Designing a small protein to bind a bacterial HicB antitoxin

A binder for this site has to reconcile several kinds of chemistry. The target, a HicB family antitoxin from a bacterial type II toxin-antitoxin system, presents the edge of a β-sheet beside a helix. The edge offers backbone hydrogen bonds, while the surrounding surface mixes nonpolar side chains with acidic and basic ones. A partner must cover the nonpolar parts without leaving polar groups buried and unpaired.

Target sequence: MQYTMVTEKSPGNYAAYAPDLPDCIATGATREETVWEMRRALAFHVESLREHGEPVPEPRCIATMVNVAAHARSIDHLVLQTRIESVAYRGK

Starting binder, 67 residues: MKVEIPDEPDAELVDQEERFVAIRFRGTLMRLFIPDSGSNTARIRGLRITIERDEDGVYVRIRPRQQ

Predicted complex (target, then binder):
């Protein structure tokens, strides 16, 4: 099971959330650490929902990079997608 | 180590680790990085989240992002 994650960088800090599970936030000193902590937050939240018989939201959000230039220019953009796997996976 | 969280009924300390604190705030589960000293601030989902650390403890403050 994979959920889309969004990270926001600040000077010396990072924060993350998941659009399909907006009730989870994580922060960290690096982007990699923030992703790791977000995996833990999502896994805990999903497990809690299951234990309480609550539905686990299906992943439906996809992150897409778009160019917003209004004039004809060369476009060099990378499409970034961040994946977070559910509990019991190891990709460390 | 002492951990202070926002003083309101919808805030709860869930867990505490050496480098992270987990709280629930208005239904949102947060795993927040604790700086080695001083403070850090993260802006995410309309919130401004500040963690301060001194020799006595860790202090969590959460405010609307435009503040």
């Amino acid at each position: 099971m994979q959920y889309t994650m969004v990270t926001e960088k600040s000077p010396g800090n990072y924060a993350a959330y998941a659009p399909d599970l907006p009730d989870c936030i994580a922060t960290g000193a690096t982007r990699e650490e923030t992703v790791w902590e977000m995996r833990r937050a999502l896994a805990f939240h999903v497990e809690s929902l299951r234990e309480h018989g609550e539905p686990v939201p299906e992943p439906r959000c996809i992150a897409t990079m778009v160019n917003v230039a209004a004039h004809a220019r060369s476009i060099d953009h990378l499409v970034l997608q961040t994946r977070i796997e559910s509990v019991a996976y190891r990709g460390k | 180590m002492k951990v202070e969280i926002p003083d309101e009924p919808d805030a709860e300390l869930v867990d505490q680790e050496e480098r992270f604190v987990a709280i629930r705030f208005r239904g949102t589960l947060m795993r927040l990085f604790i700086p080695d000293s001083g403070s850090n601030t993260a802006r995410i989902r309309g919130l401004r989240i500040t963690i301060e650390r001194d020799e006595d403890g860790v202090y969590v403050r959460i405010r609307p992002r435009q503040q």

All structures and outcomes here are computed rather than measured, with changes in binding inferred from how a model rates each variant's predicted interface.

In the starting complex, the binder's fourth strand runs along the target's sheet edge. Binder Leu29 pairs its backbone with target Asp23 and Ile25, and binder Arg31 does so with target Ile25 and Thr27. The binder's fifth strand lies over the face of the sheet. Each variant is made from the best design so far and compared with it.

1. Binder Ala22 to Leu ranks worse. Ala22, in the third strand, has no lasting contact with the target, and the leucine variant cannot be placed reliably. Leucine adds nonpolar bulk that needs room, but the contacts do not explain the decline. The starting design stays.

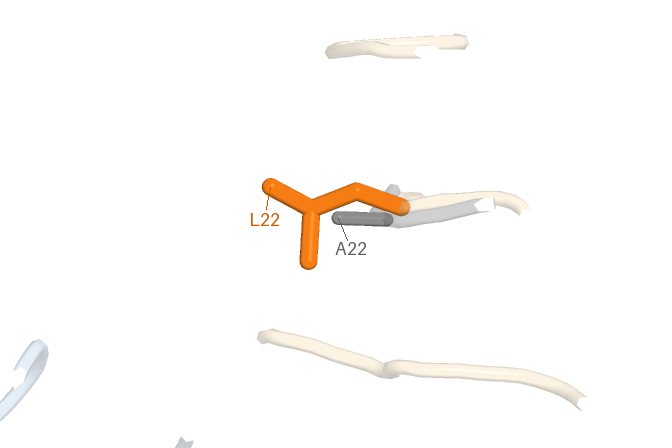
Ala22 to Leu, with the old side chain gray and the new one orange; target residues are blue in these close-ups, though none is near enough to appear here. Dashes in these pictures mark polar contacts in a single prediction; the text counts only contacts that most of the models share.

2. Binder Arg31 to Glu, together with Ile44 to Leu, is computed to be strongly unfavorable. Besides pairing its backbone, Arg31 forms a salt bridge with target Glu37 and lies against target Ala41 and the like-charged Arg40. Ile44, in the fifth strand, covers target Ala15, Ala16, Tyr17 and Ile25. The variant has no dependable binding geometry. Glutamate could repel target Glu37, and leucine's different branching could fit the sheet less well, but the two effects cannot be separated. Neither substitution is kept.

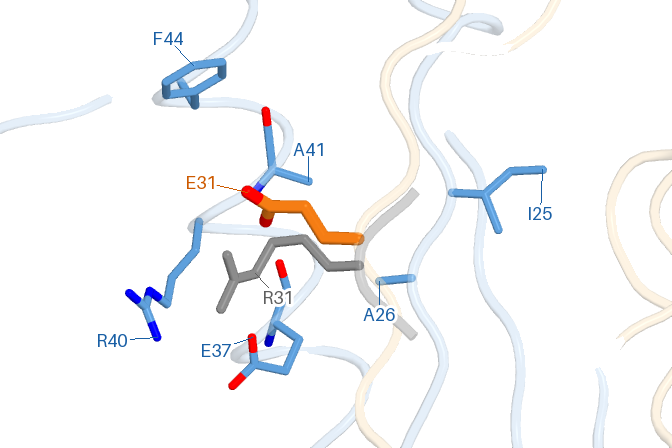
Arg31 to Glu, laid onto the earlier design's pose, with target Ile25, Glu37, Arg40 and Ala41.

3. With binder Arg45 to Glu, predicted affinity is far lower. From the loop after the fifth strand, Arg45 rests against target Tyr17 and Pro22 and hydrogen bonds to the Pro22 backbone. With glutamate, the model finds no convincing arrangement. A carboxylate cannot donate a hydrogen bond to a backbone carbonyl, and it would bring negative charge near target Asp23, so both effects plausibly contribute. Arginine stays.

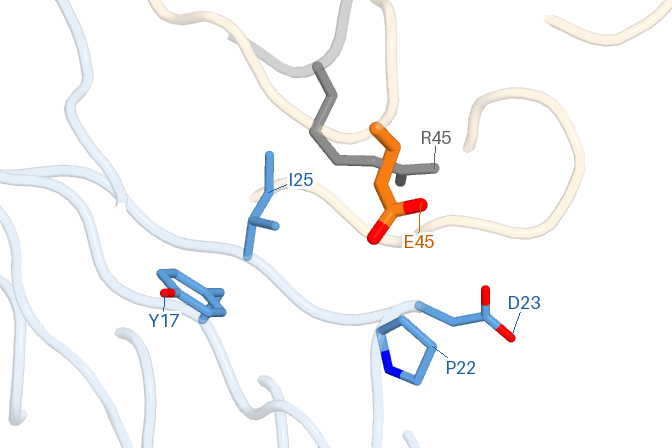
Arg45 to Glu beside target Tyr17, Pro22, Asp23 and Ile25.

4. Binder Thr28 to Arg ranks worse. Thr28 sits in the fourth strand against target Asp23, Cys24 and Ile25, and the variant's placement is uncertain. Although a nearby aspartate might seem to invite arginine, a compact, β-branched side chain probably suits this closely paired strand better. Threonine is retained.

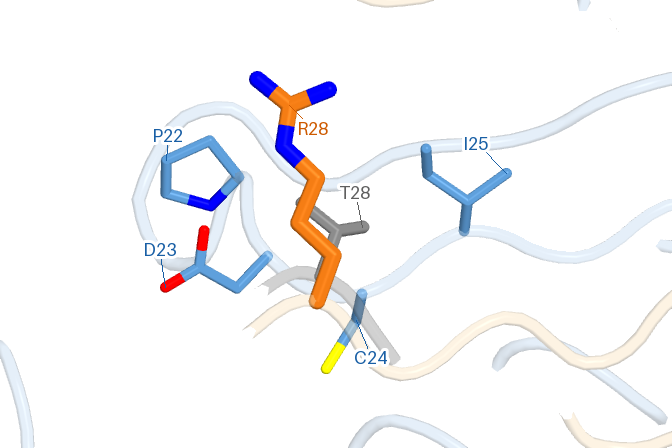
Thr28 to Arg near target Pro22, Asp23, Cys24 and Ile25.

5. Binder Met30 to Ile is computed to be unfavorable. Met30, also in the fourth strand, leans on target Ile25, and the variant yields no trustworthy complex. Both side chains are nonpolar, so shape is the likely issue: flexible methionine can bend around a neighbor, whereas isoleucine carries its bulk close to the backbone. The starting design remains the best design so far.

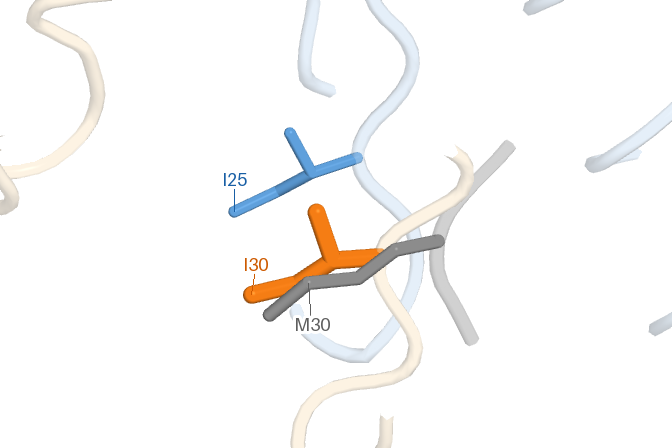
Met30 to Ile next to target Ile25.

6. The variant combining binder Asp15 to Glu and Phe33 to Trp ranks better. Position 15, in the second strand, makes no persistent target contact with either acid. In the fourth strand, Phe33 lies against target Thr27, Gly28 and Ala29. Tryptophan keeps the backbone hydrogen bond to Thr27 and the contacts with Gly28 and Ala29, while its packing shifts from Thr27 to target Asn13. The larger ring's reach may help, though neither substitution is tested alone. Both are carried forward.

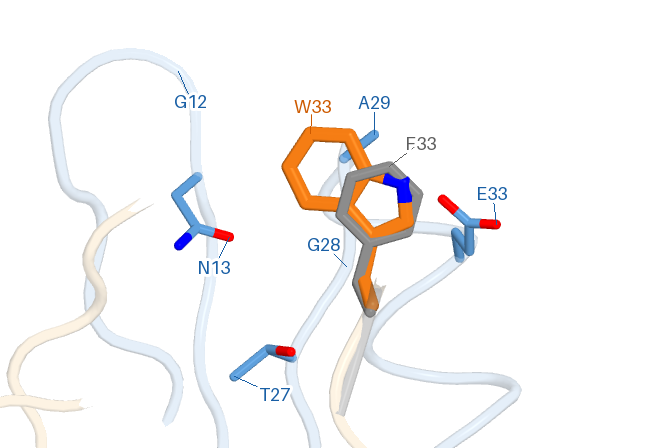
Phe33 to Trp among target Asn13, Thr27, Gly28 and Ala29.

7. Binder Gly27 to Tyr lowers predicted affinity. The glycine, in the loop before the fourth strand, only grazes target Asp23. Tyrosine reaches target Leu49, His52 and Glu54. Elsewhere, binder Glu15 gains a salt bridge with target Arg40, binder Arg24 meets target Phe44, and binder Thr28 hydrogen bonds to target His45. However, Thr28 leaves target Ile25, and binder Leu29 loses its backbone pairing with target Asp23. The new contacts apparently do not repay the disturbance at the sheet edge, and glycine stays.

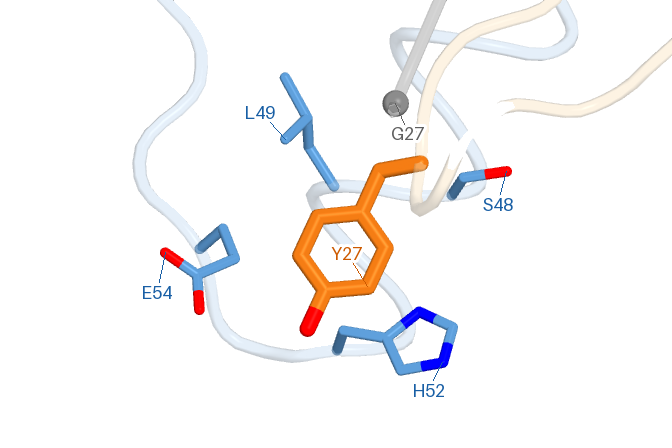
Gly27 to Tyr, with the old binder laid onto the new pose, near target Ser48, Leu49, His52 and Glu54.

8. Binder Phe20 to Gly with Arg43 to Pro ranks far worse. Phe20, in the third strand, lies against target Glu33 and Glu37, while Arg43, in the fifth, only brushes target Glu8, Ser10 and Ala15. No reliable complex emerges. Glycine removes a ring and loosens the backbone, and proline removes an amide hydrogen and fits poorly within strands. Either could undermine the binder's own sheet, and both are discarded.

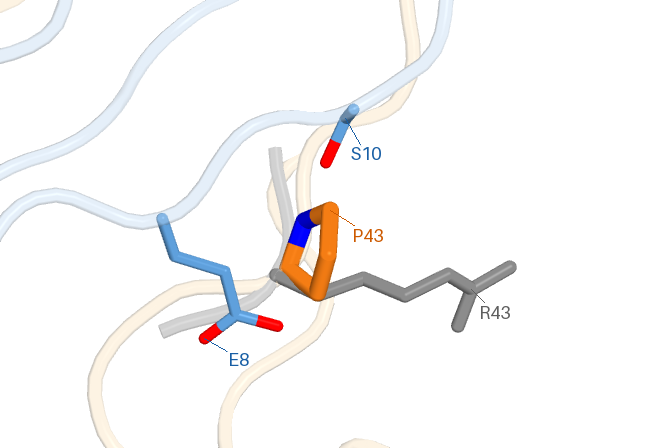
Arg43 to Pro, laid onto the earlier design's pose, near target Glu8 and Ser10.

9. Binder Glu17 to Met leaves predicted affinity about the same. This loop glutamate forms a salt bridge with target Arg40, whereas methionine finds no regular partner, and binder Phe20 also loses contact with target Glu37. The bridge seems to contribute little, as is common when water competes for both charges. The best design so far keeps Glu17.

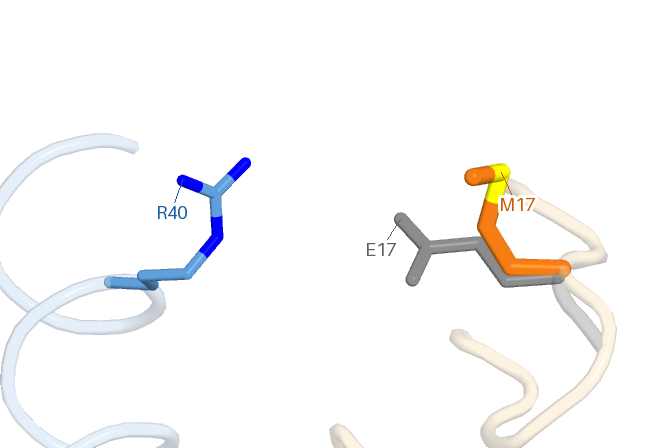
Glu17 to Met near target Arg40.

10. Binder Gly27 to Thr plus Arg43 to Ser is computed to be unfavorable. The new threonine hydrogen bonds to target Asp23, but binder Thr28 loses contact with target Cys24. Serine retains only a glancing contact with target Glu8, where arginine also skimmed Ser10 and Ala15. As in variant 7, replacing the glycine coincides with a loss at its neighbor, suggesting that the loop benefits from glycine's backbone freedom. The serine may share the blame, and neither is kept.

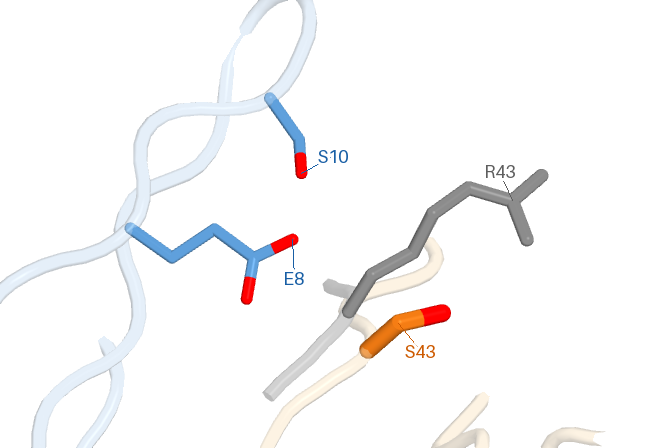
Arg43 to Ser near target Glu8 and Ser10.

11. For binder Pro6 to Leu with Arg43 to Pro, predicted affinity is much lower. Pro6 is a loop residue with no sustained target contact, and Arg43 touches the target only lightly. The variant cannot be positioned with confidence. Since variant 8 shares the proline at position 43, disruption of the fifth strand is the simplest inference, although that substitution is never tested alone. The design from variant 6 stands.

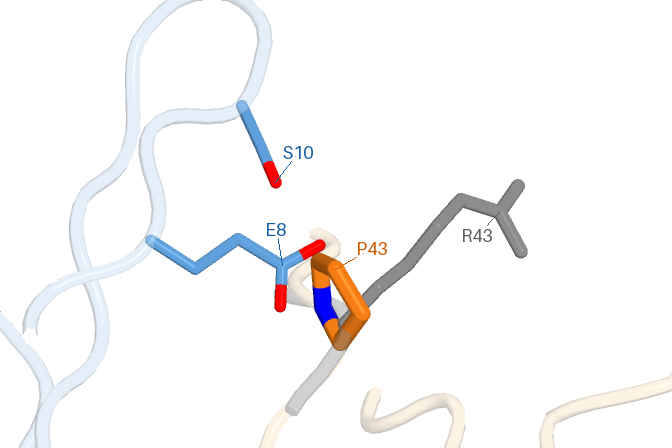
Arg43 to Pro in this variant, laid onto the earlier design's pose, beside target Glu8 and Ser10.

12. Binder Trp33 to Arg is computed to be favorable. Arginine preserves the backbone hydrogen bond to target Thr27 and the contact with target Gly28. It gives up the ring's contacts with target Asn13 and Ala29 and forms a salt bridge with target Glu33. Meanwhile, binder Thr28 loses contact with target Cys24, and binder Thr41 loses its backbone hydrogen bond to target Asn13. The improvement despite these losses suggests that this polar corner rewards a matched polar partner more than aromatic bulk. This becomes the best design so far.

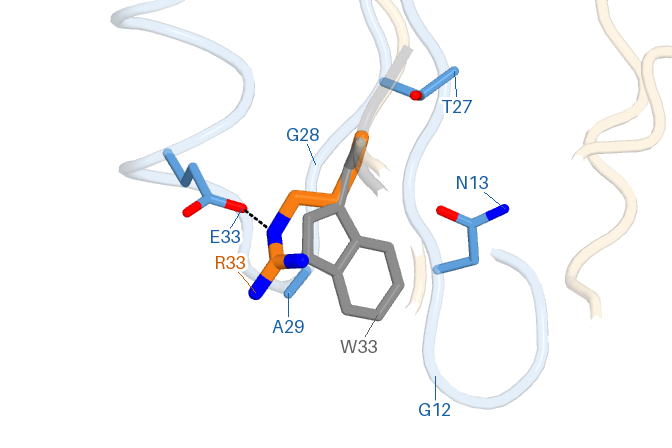
Trp33 to Arg among target Asn13, Thr27, Gly28, Ala29 and Glu33.

13. Binder Glu17 to Val with Arg45 to Glu ranks far worse. Valine gives up the salt bridge with target Arg40. Glu45 lies against target Tyr17 and Ile25 but loses arginine's packing and hydrogen bond with target Pro22, and binder Arg65 loses its salt bridge with target Glu8. Removing the Glu17 bridge makes little difference in variant 9, while Arg45 to Glu alone is very costly in variant 3, so position 45 is the probable cause. Neither substitution is adopted.

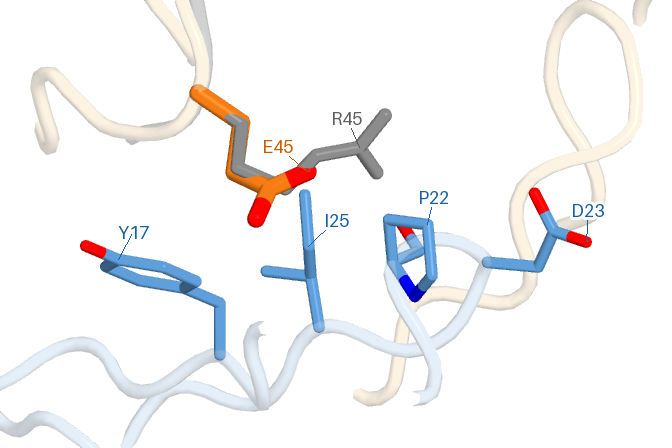
Arg45 to Glu with target Tyr17, Pro22, Asp23 and Ile25.

14. Binder Leu32 to Arg with Ala42 to Val is computed to be highly unfavorable. Leu32, in the fourth strand, makes slight contact with target Thr27, as Ala42, in the fifth, does with target Asn13, Ala15 and Thr27. The variant's binding geometry is unresolved. Light contact need not mean spare room: valine may crowd the interface, and arginine may put a charge into a nonpolar setting. Their separate roles are unknown, and both are dropped.

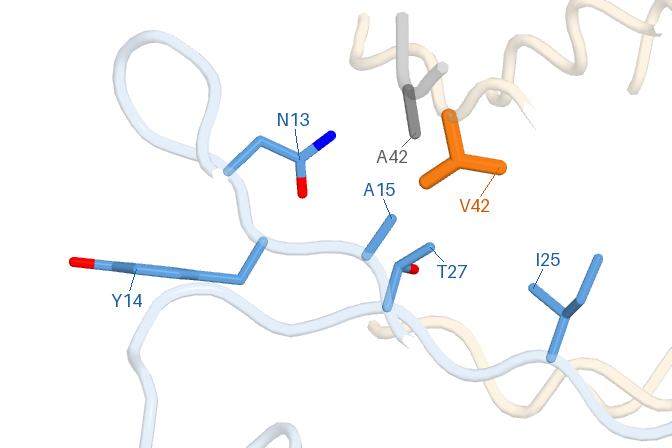
Ala42 to Val, laid onto the earlier design's pose, near target Asn13, Ala15, Ile25 and Thr27.

15. Binder Ala22 to Leu with Arg33 to Asn raises predicted affinity. Leu22 reaches target Phe44, which alanine does not. Asn33 gives up the salt bridge with target Glu33 but hydrogen bonds to target Asn13 and Thr27, keeps the backbone bond to Thr27, and nestles against Thr27 and Gly28. Binder Arg31 adds packing with target Ala26 and Glu37, and binder Leu29 exchanges target Ala41 for His45. A short amide plausibly suits these nearby polar groups, and leucine suits an aromatic ring. Yet Leu22 alone ranks worse in variant 1, so its value may depend on the surrounding sequence, and neither substitution can take sole credit. Both are carried forward.

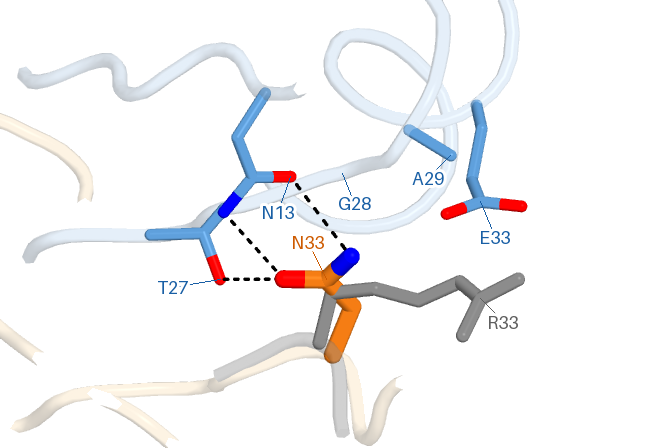
Arg33 to Asn among target Asn13, Thr27, Gly28, Ala29 and Glu33.

16. Binder Phe20 to Ser with Arg31 to Ala ranks far worse, and the model cannot settle on a complex. Phe20 by now has no consistent target contact, though it may support the binder's fold. Alanine can still pair its backbone, but it cannot reproduce Arg31's salt bridge with target Glu37 or its long reach across target Ala26, Arg40 and Ala41. Together with variant 2, this points to the arginine side chain, although both variants carry a second substitution. Neither change is kept.

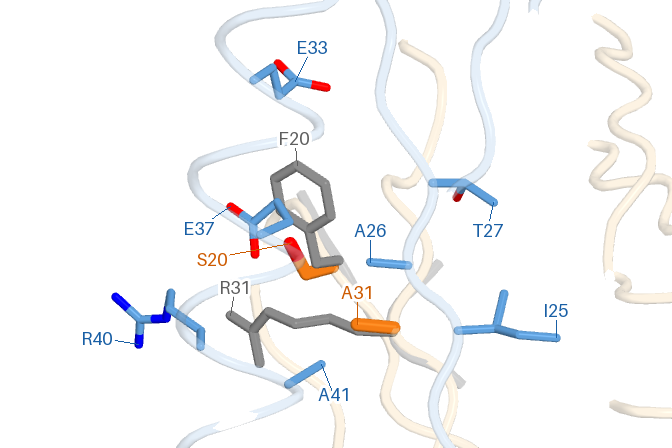
Arg31 to Ala and Phe20 to Ser, laid onto the earlier design's pose, with target Ile25, Thr27, Glu33, Glu37, Arg40 and Ala41.

The best design overall is variant 15, whose net changes are Asp15 to Glu, Ala22 to Leu and Phe33 to Asn. It ranks far better than the start, and its interface is predicted with confidence.

Final binder sequence: MKVEIPDEPDAELVEQEERFVLIRFRGTLMRLNIPDSGSNTARIRGLRITIERDEDGVYVRIRPRQQ

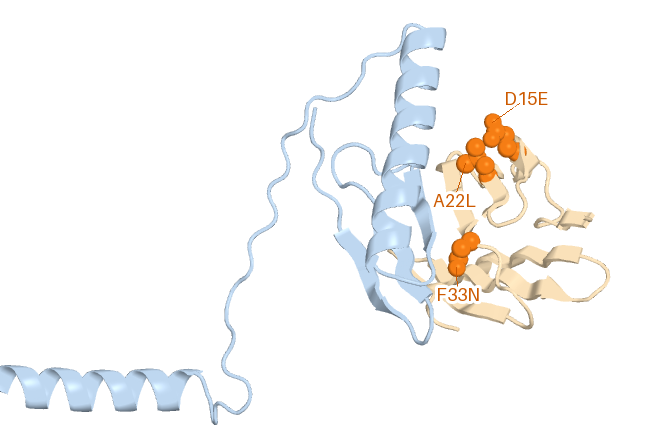
The final complex, with the target pale blue, the binder pale orange and the side chains that differ from the start as orange spheres.

The predictions favor a binder that extends the target's sheet, with binder positions 29, 31 and 33 hydrogen bonding through their backbones to target Asp23, Ile25 and Thr27. Along that strand they favor compact threonine at 28, flexible methionine at 30 and arginine at 31, facing target Glu37. At binder position 33 they prefer a polar side chain, with asparagine bonded to target Asn13 and Thr27 in the best design. Binder Arg45 supplies a hydrogen bond donor for the backbone of target Pro22. Nonpolar side chains complete the modelled interface: binder Ile44 covers the sheet face, and binder Val14, Leu22 and Leu29 meet target Phe44. The Glu17 salt bridge with target Arg40 appears dispensable.

The predictions argue most clearly against glutamate at binder position 45, and also against arginine at 28, isoleucine at 30 and replacing Gly27. With less certainty, because these changes come in pairs, they disfavor losing Arg31 or Phe20, placing proline at 43, and adding charge at 32 or bulk at 42.